Editing a minibinder against a Naegleria gruberi DUF4116 protein

The target was a DUF4116 domain-containing protein from the amoeba Naegleria gruberi, and the sequence used may represent one domain of it. The binding site spanned several helices and neighboring loops, mixing hydrophobic side chains with polar and charged ones.

Target sequence: MVWHLKFVDESLKQDREIVLEAVKQIGSAIELTDESFKRDREFILQVVKHNESVLVFADRSLKRDREIVLQAIKQNRVAIGYADESLQKDGGFLLESGIKSRTDREFVLEAVKQDGLALKYADESLRRDREIVLQAVLQNGLAIE

Starting binder, 64 residues: SEEEEEEEEEEEEEEAFFQAAMAIPSLANKGKISLREQIRLLKELSEVDKRLRRRRRRRRARRR

The predicted pose of the binder on its target:
Amino acid sequence: MVWHLKFVDESLKQDREIVLEAVKQIGSAIELTDESFKRDREFILQVVKHNESVLVFADRSLKRDREIVLQAIKQNRVAIGYADESLQKDGGFLLESGIKSRTDREFVLEAVKQDGLALKYADESLRRDREIVLQAVLQNGLAIE
Amino acid sequence: SEEEEEEEEEEEEEEAFFQAAMAIPSLANKGKISLREQIRLLKELSEVDKRLRRRRRRRRARRR
């Protein structure tokens, strides 16, 4: 049986251990808790490793958090949809997270033209591709590292 | 060839997944669907995605 917070005394809805366990099982339970949990980076990071859907309720600033969104995507690829637009359009992030294939030459080429550091997420074969490496370095000389 | 058609189909499936994963939250942000509906639809998308990815693994296993 899944525990529901709506039957719990109000003082316990601020109890981190109780809230954590409830939200791990049902992400929407966070709506019944103190609002501070939605802004609590460490709490959200801890929960998304077990239940990525909690990200939909998180504060907007946490939806821009690369580590939180990456962990949520590792749990379930659909979590890319909960991410802020800035991450959804970040070619390097899409390659890092596996949403876009690291062997997709056309995508990798466009990603490095926008951010040369995306080269580090490309497949090994594409990191040897002269055109891709040249475009990455032209965008950002540090890409050679 | 059958292999080329399967690869093209898989690319289309990946693009459709990405577009759907983006569109569903956009509808919720515009107030056109509820947060509950957003979660439900993304769970359905996840199940479809998992089924299609299992099929790709089986296809690759047969090609060996």
């Amino acid at each position: 049986m899944v525990w529901h917070l709506k039957f719990v005394d109000e003082s316990l809805k601020q109890d981190r251990e109780i809230v954590l366990e409830a939200v791990k099982q049902i992400g929407s339970a966070i709506e019944l808790t103190d609002e501070s949990f939605k802004r609590d980076r460490e709490f959200i990071l801890q929960v998304v490793k077990h239940n990525e859907s909690v990200l939909v309720f998180a504060d907007r600033s946490l939806k821009r958090d690369r580590e939180i969104v990456l962990q949520a995507i590792k749990q379930n690829r659909v979590a890319i949809g909960y991410a802020d637009e800035s991450l959804q359009k970040d070619g390097g992030f899409l390659l890092e997270s596996g949403i876009k294939s690291r062997t997709d030459r056309e995508f990798v080429l466009e990603a490095v033209k926008q951010d040369g550091l995306a080269l580090k997420y490309a497949d090994e074969s594409l990191r040897r591709d002269r055109e891709i490496v040249l475009q990455a370095v032209l965008q950002n000389g540090l890409a050679i590292e | 060839s059958e292999e080329e058609e399967e690869e093209e189909e898989e690319e289309e499936e990946e693009e459709a997944f990405f577009q759907a994963a983006m569109a569903i939250p956009s509808l919720a942000n515009k107030g056109k669907i509820s947060l509950r509906e957003q979660i439900r639809l993304l769970k359905e998308l996840s199940e479809v995605d998992k089924r299609l990815r299992r099929r790709r693994r089986r296809r690759r296993a047969r090609r060996r």

The structures were computed, and every effect described here comes from assessing a predicted interface, with nothing measured in the laboratory.

The binder began with two helices against the site. On the first, F17 and F18 met a patch that included target V78, L94 and I99, while E14 and E15 formed salt bridges with target R77 and K100, respectively. On the second, I39 and L42 covered target V56, F57, V78 and Y82, and D49 also paired with target R77. Each round edited the best design so far, called the parent, and was compared with it.

In round 1, E15→H raised predicted affinity. The glutamate's salt bridge to target K100 disappeared, and the histidine found no lasting partner, so the contacts did not explain the gain. An exposed ion pair can be worth little, since both charges are already well solvated, and removing a charge from this very acidic stretch may have eased repulsion within the helix. The edit was carried forward.

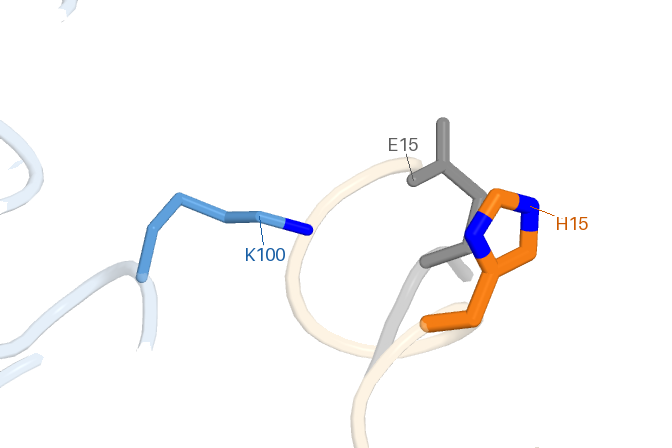
E15→H beside target K100, with the old side chain in gray, the new one in orange and target residues in blue. Dashes in these pictures mark polar contacts in a single prediction; the discussion ignores those that don't recur across predictions.

Round 2 tried E14→D, which was predicted to weaken binding. Aspartate keeps the charge but is one methylene shorter, and here it only grazed target R77 and S101 where glutamate had made a salt bridge. Binder Q38 and L42 also lost their contacts with target G81. Shorter reach may have mattered in this pose, and the parent was retained.

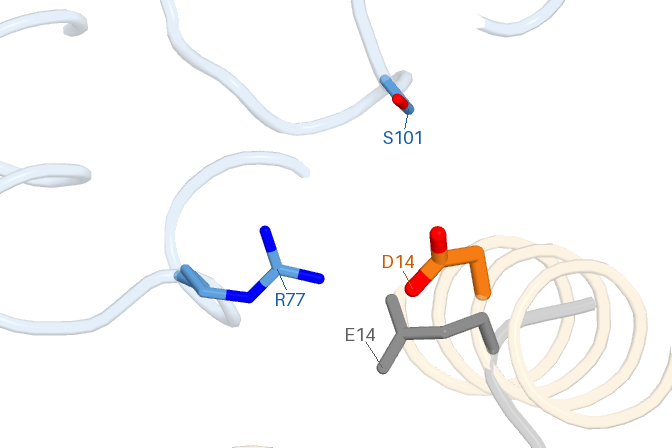
E14→D with target R77 and S101.

Predicted affinity fell with P25→V in round 3. Proline, on the first helix, had rested against target G81, and valine touched both G81 and Q88. On the second helix, binder I39 gained target S53 while binder L45 lost target V78. This exchange offered no clear reason for the decline, and the edit was dropped.

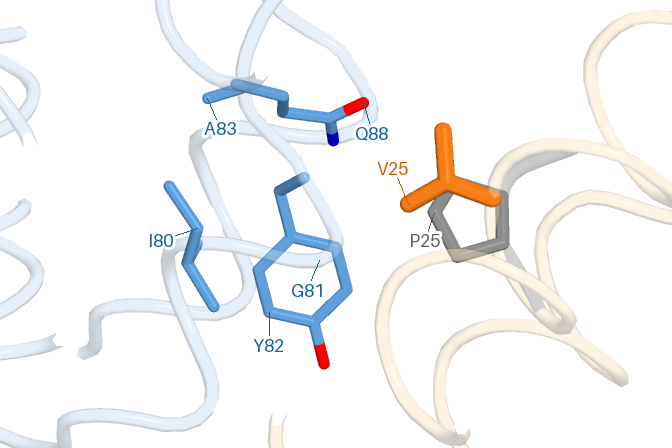
P25→V with target I80, G81, Y82, A83 and Q88.

Round 4 combined I39→T and D49→S, and predicted affinity fell sharply. The variant could not be placed on the target with confidence. In the parent, I39 had lain against target V56, F57 and Y82, and D49 had paired with target R77. Threonine brings a hydroxyl to a hydrophobic patch and serine has no charge, so either edit could have been responsible. Neither was kept.

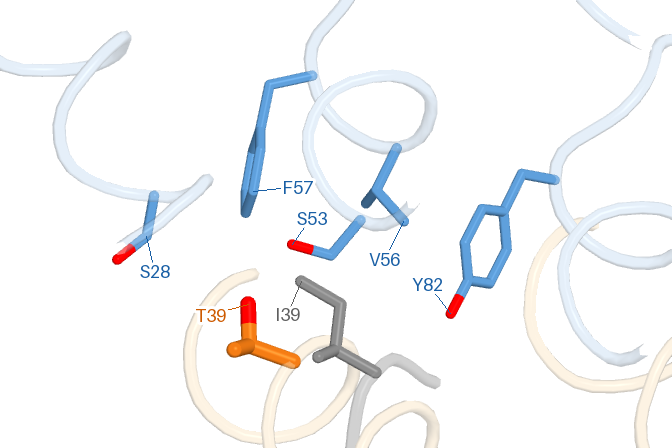
I39→T with target S28, S53, V56, F57 and Y82.

In round 5, A21→V was predicted to strengthen binding. The alanine, on the first helix, had hardly reached target I80 and G81, whereas valine packed against target V78. Binder Q38 and I39 gained target V56 and S53, respectively, although binder L45 lost target V78 and binder R53 stopped packing against target R77. The larger hydrophobic side chain probably filled spare room between the two proteins. This design became the parent.

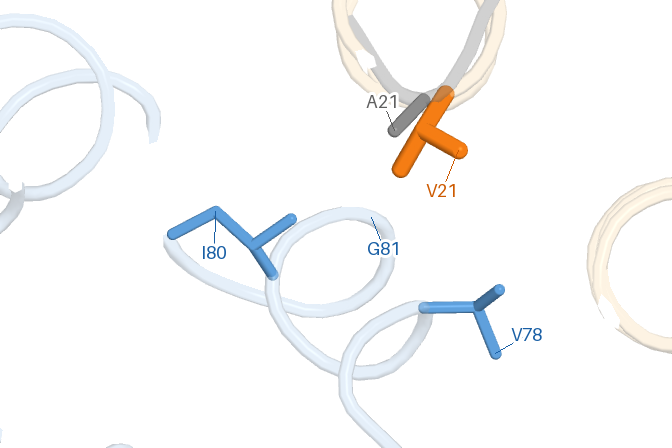
A21→V with target V78, I80 and G81.

The pair R36→Y and L45→K, in round 6, was predicted to be very harmful. No reliable pose emerged. Of these second-helix residues, R36 had formed a salt bridge with target E31, and L45 had lightly brushed target V78. Tyrosine could not make that ion pair, and lysine would bring charge near a hydrophobic surface, but the effects could not be separated. Both edits were discarded.

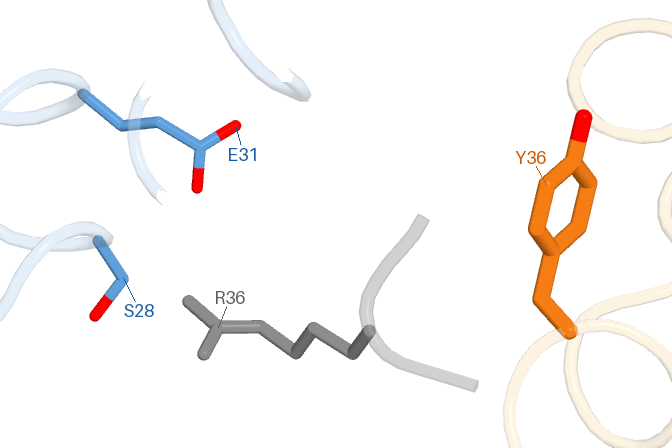
R36→Y, laid onto the parent's pose, with target S28 and E31.

Round 7 made D49→P, and predicted affinity dropped steeply. The salt bridge to target R77 gave way to faint contact with target N76 and R77. Binder S46 gained a backbone hydrogen bond to target N76, but binder Q38 lost its hold on target V56 and G81, and binder I39 lost target S53. Proline lacks both the charge and the amide hydrogen that a helix uses, so it probably removed an anchor and disturbed the second helix as well. The parent stood.

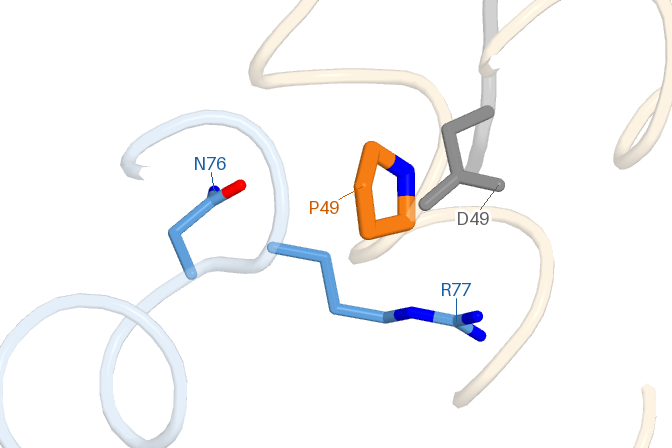
D49→P with target N76 and R77.

In round 8, D49→R was predicted to weaken binding greatly. The complex had no dependable pose. The edit would have set a positive side chain opposite target R77, turning attraction into repulsion, and it was not kept. Serine, proline and arginine at binder position 49 had now all appeared in much poorer designs. The serine came with another edit, but the pattern suggested a need for the negative charge.

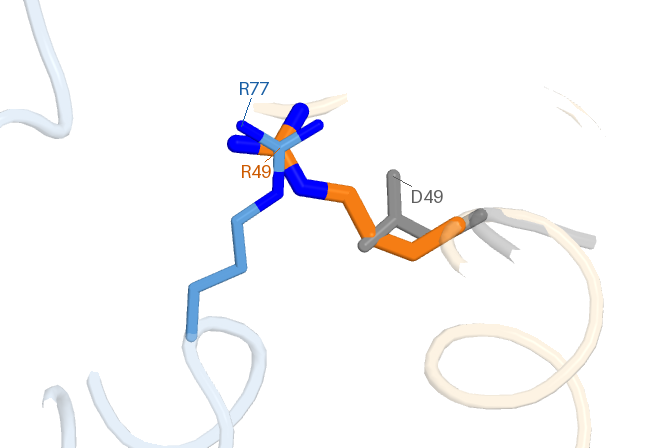
D49→R, laid onto the parent's pose, with target R77.

Predicted affinity rose in round 9 with E11→I and R36→H. Position 11, on the first helix, made no stable contact as either residue. At position 36, histidine replaced the salt bridge to target E31 with a hydrogen bond and also lay against target F57. Binder P25 picked up target Q88. A compact polar ring may suit a spot between a carboxylate and an aromatic side chain, though the gain could not be assigned to either edit. Both entered the parent.

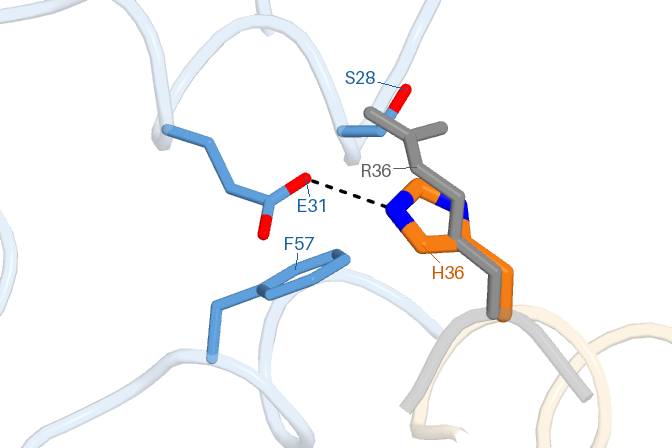
R36→H with target S28, E31 and F57.

Round 10 paired E14→D with R56→N and was predicted to be harmful. This time the aspartate held the salt bridge to target R77, so short reach could not be the whole story at position 14. Binder position 56 stayed clear of the target before and after. Binder I11, H15 and R53 gained contacts with target D104, K100 and R77, respectively, while binder P25 lost target Q88 and binder L35 lost target V56. These mixed changes left the decline unexplained, and the pair was set aside.

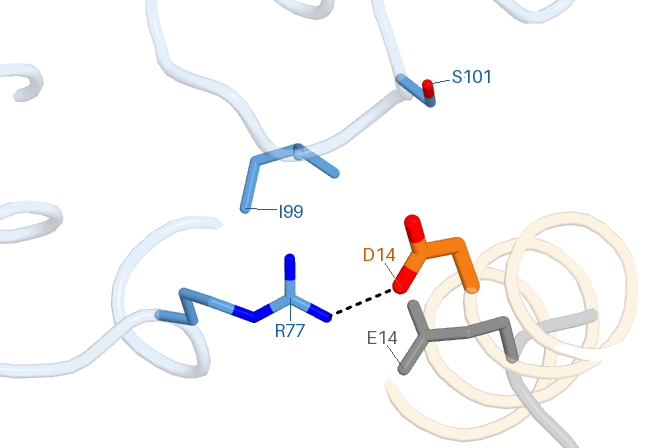
E14→D with target R77, I99 and S101.

In round 11, F18→L and I39→V together were predicted to be harmless. Phenylalanine had spanned target L94, I99 and K100, whereas leucine reached only I99. Valine at position 39 kept target S53, V56 and Y82 but gave up F57. Both positions apparently tolerated a smaller side chain that remained hydrophobic. With no gain, the parent was unchanged.

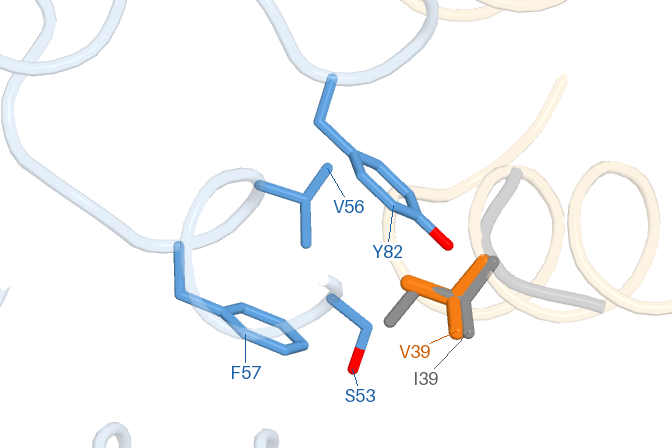
I39→V with target S53, V56, F57 and Y82.

Round 12 introduced E14→M and Q38→L, and predicted affinity plunged. The binder's placement became uncertain. In the parent, E14 had paired with target R77, while Q38, on the second helix, had touched target V56 and hydrogen bonded to the backbone of target G81. Neither hydrophobic replacement could supply the lost polar bond, a plausible cause that did not single out either edit. Both were rejected.

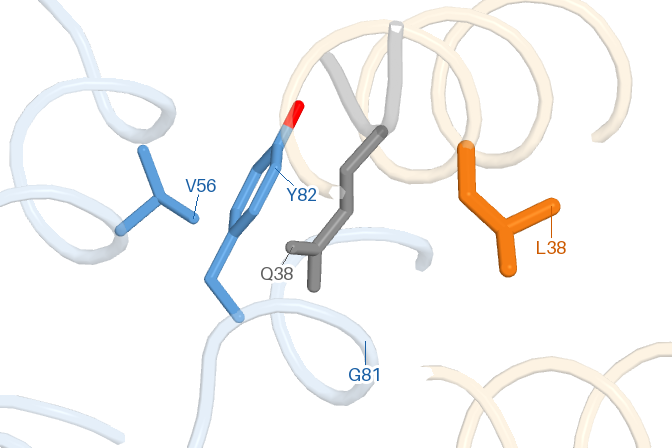
Q38→L, laid onto the parent's pose, with target V56, G81 and Y82.

With L35→V in round 13, predicted affinity held about level. Valine sat against target V56 and F57 as leucine had, and binder V21 gained contact with target I80. Either aliphatic side chain seemed adequate for this part of the second helix, and the parent kept its leucine.

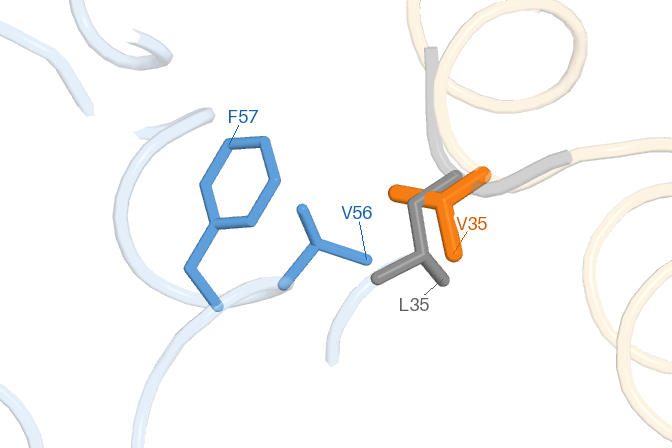
L35→V with target V56 and F57.

In round 14, E44→R was predicted to weaken binding. Neither side chain engaged the target, yet the first helix shifted its contacts. Binder F18 gained target R77 and I80 but lost K100, and binder M22 gained target L94, while binder F17 and P25 lost target R77 and Q88, respectively. The charge reversal may have acted indirectly through the already arginine-rich second helix, but no direct contact accounted for it. The edit was dropped.

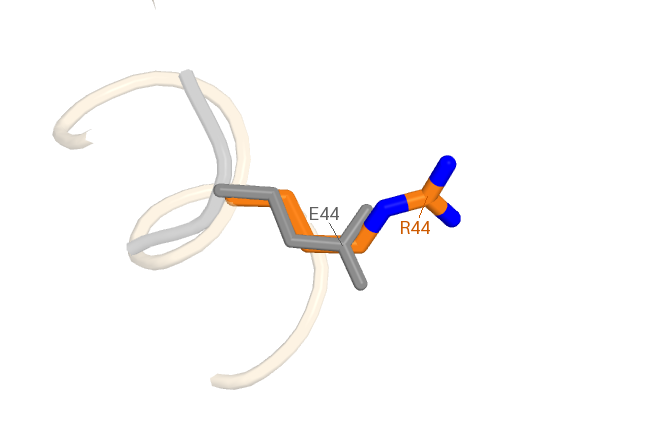
E44→R, with no target residue near enough to be drawn.

Round 15 brought together E14→D, P25→V and R53→Q, and predicted affinity rose. D14 kept the salt bridge to target R77, and V25 touched target G81 without proline's contact to Q88. Binder R53 had held a positive charge close to target R77, whereas neutral glutamine packed against it. Binder I11 gained target D104, and binder H15 hydrogen bonded to target K100. In exchange, binder M22 lost target I80, L35 lost target V56, and H36 lost its hydrogen bond to target E31.

Relief of repulsion at position 53 was an attractive explanation, since the other two edits had each lowered predicted affinity alone. Those tests used an earlier parent, however, and R53→Q was never tried by itself, so the credit belonged to the combination. All three were carried forward.

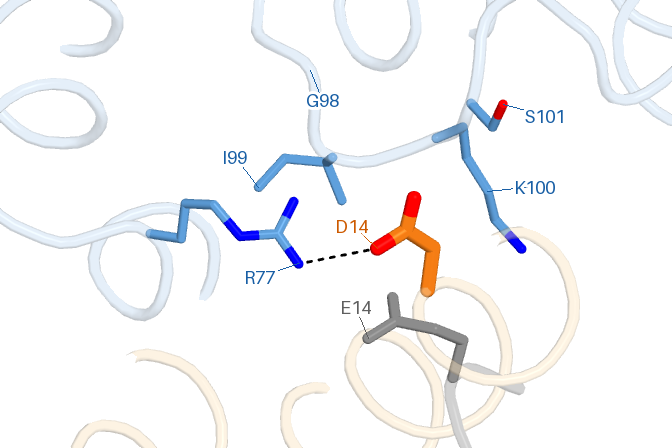
E14→D with target R77, G98, I99, K100 and S101.

Round 16 tested I11→N and V25→T, which left predicted affinity essentially unchanged. Asparagine touched target D104 as isoleucine had. Threonine, similar to valine in shape, stayed against target G81 and added a hydrogen bond to its backbone. Binder V21 gained target V78 and I80, and binder H36 regained its bond to target E31. The cost of taking polar groups away from water may have offset the new bonds. The parent remained.

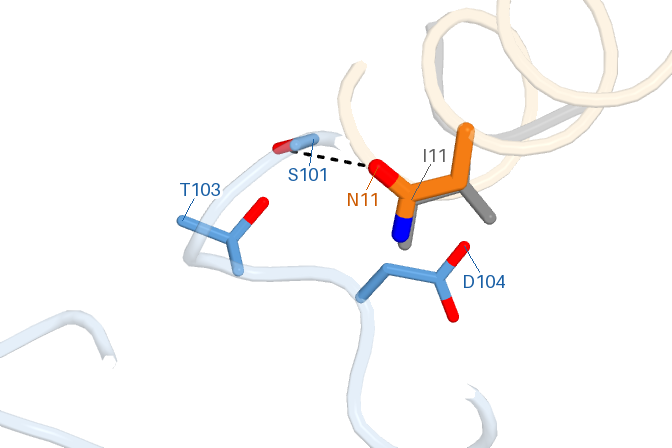
I11→N with target S101, T103 and D104.

In round 17, F17→M was predicted to be neutral. Phenylalanine had lain against target R77 and V78, and methionine kept R77 while trading V78 for I99. Binder V21 and L45 both came into contact with target V78, perhaps compensating. An aromatic ring did not appear essential here, but the edit brought no advantage and was not adopted.

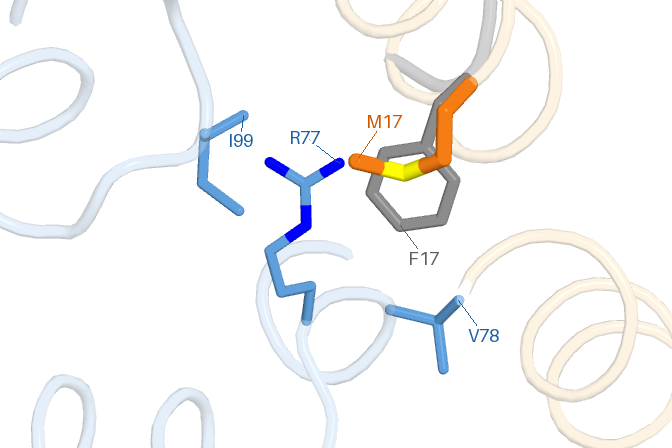
F17→M with target R77, V78 and I99.

The best design overall came from round 15 and carried E11→I, E14→D, E15→H, A21→V, P25→V, R36→H and R53→Q. Its interface was modelled with confidence, and its predicted binding was far stronger than that of the starting design.

Final binder: SEEEEEEEEEIEEDHAFFQAVMAIVSLANKGKISLHEQIRLLKELSEVDKRLQRRRRRRRARRR

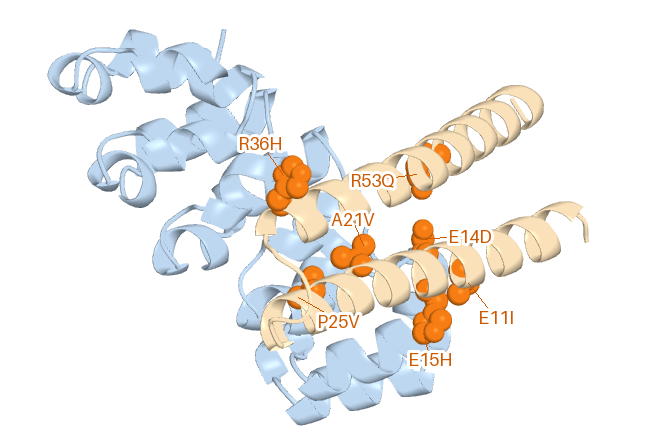
The whole final complex, with the target in pale blue, the binder in pale orange and the side chains that differ from the start as orange spheres.

The predictions favored a binder that met target R77 with acidic side chains at positions 14 and 49, with the clearest evidence for aspartate at 49. Glutamate at 14 did better than aspartate in a direct comparison, although aspartate served in the best combination, alongside a neutral residue at 53. Q38 and S46 supplied hydrogen bonds to the target's G81 backbone and N76, though neither was tested alone.

They also favored hydrophobic side chains at binder positions 17, 18 and 21, near target V78, I80, L94 and I99, and at 35, 39 and 42, over target V56, F57, V78 and Y82. Valine was preferred to alanine at 21, while modestly smaller replacements were tolerated at 17, 18, 35 and 39. Binder positions 11 and 25 accepted polar residues, and 15 and 36 did not need their original salt bridges. The changes to avoid, by these predictions, were proline or positive charge at 49, arginine at 44, and combinations that put polar residues on the hydrophobic face or stripped away the polar bonds to target R77 and G81.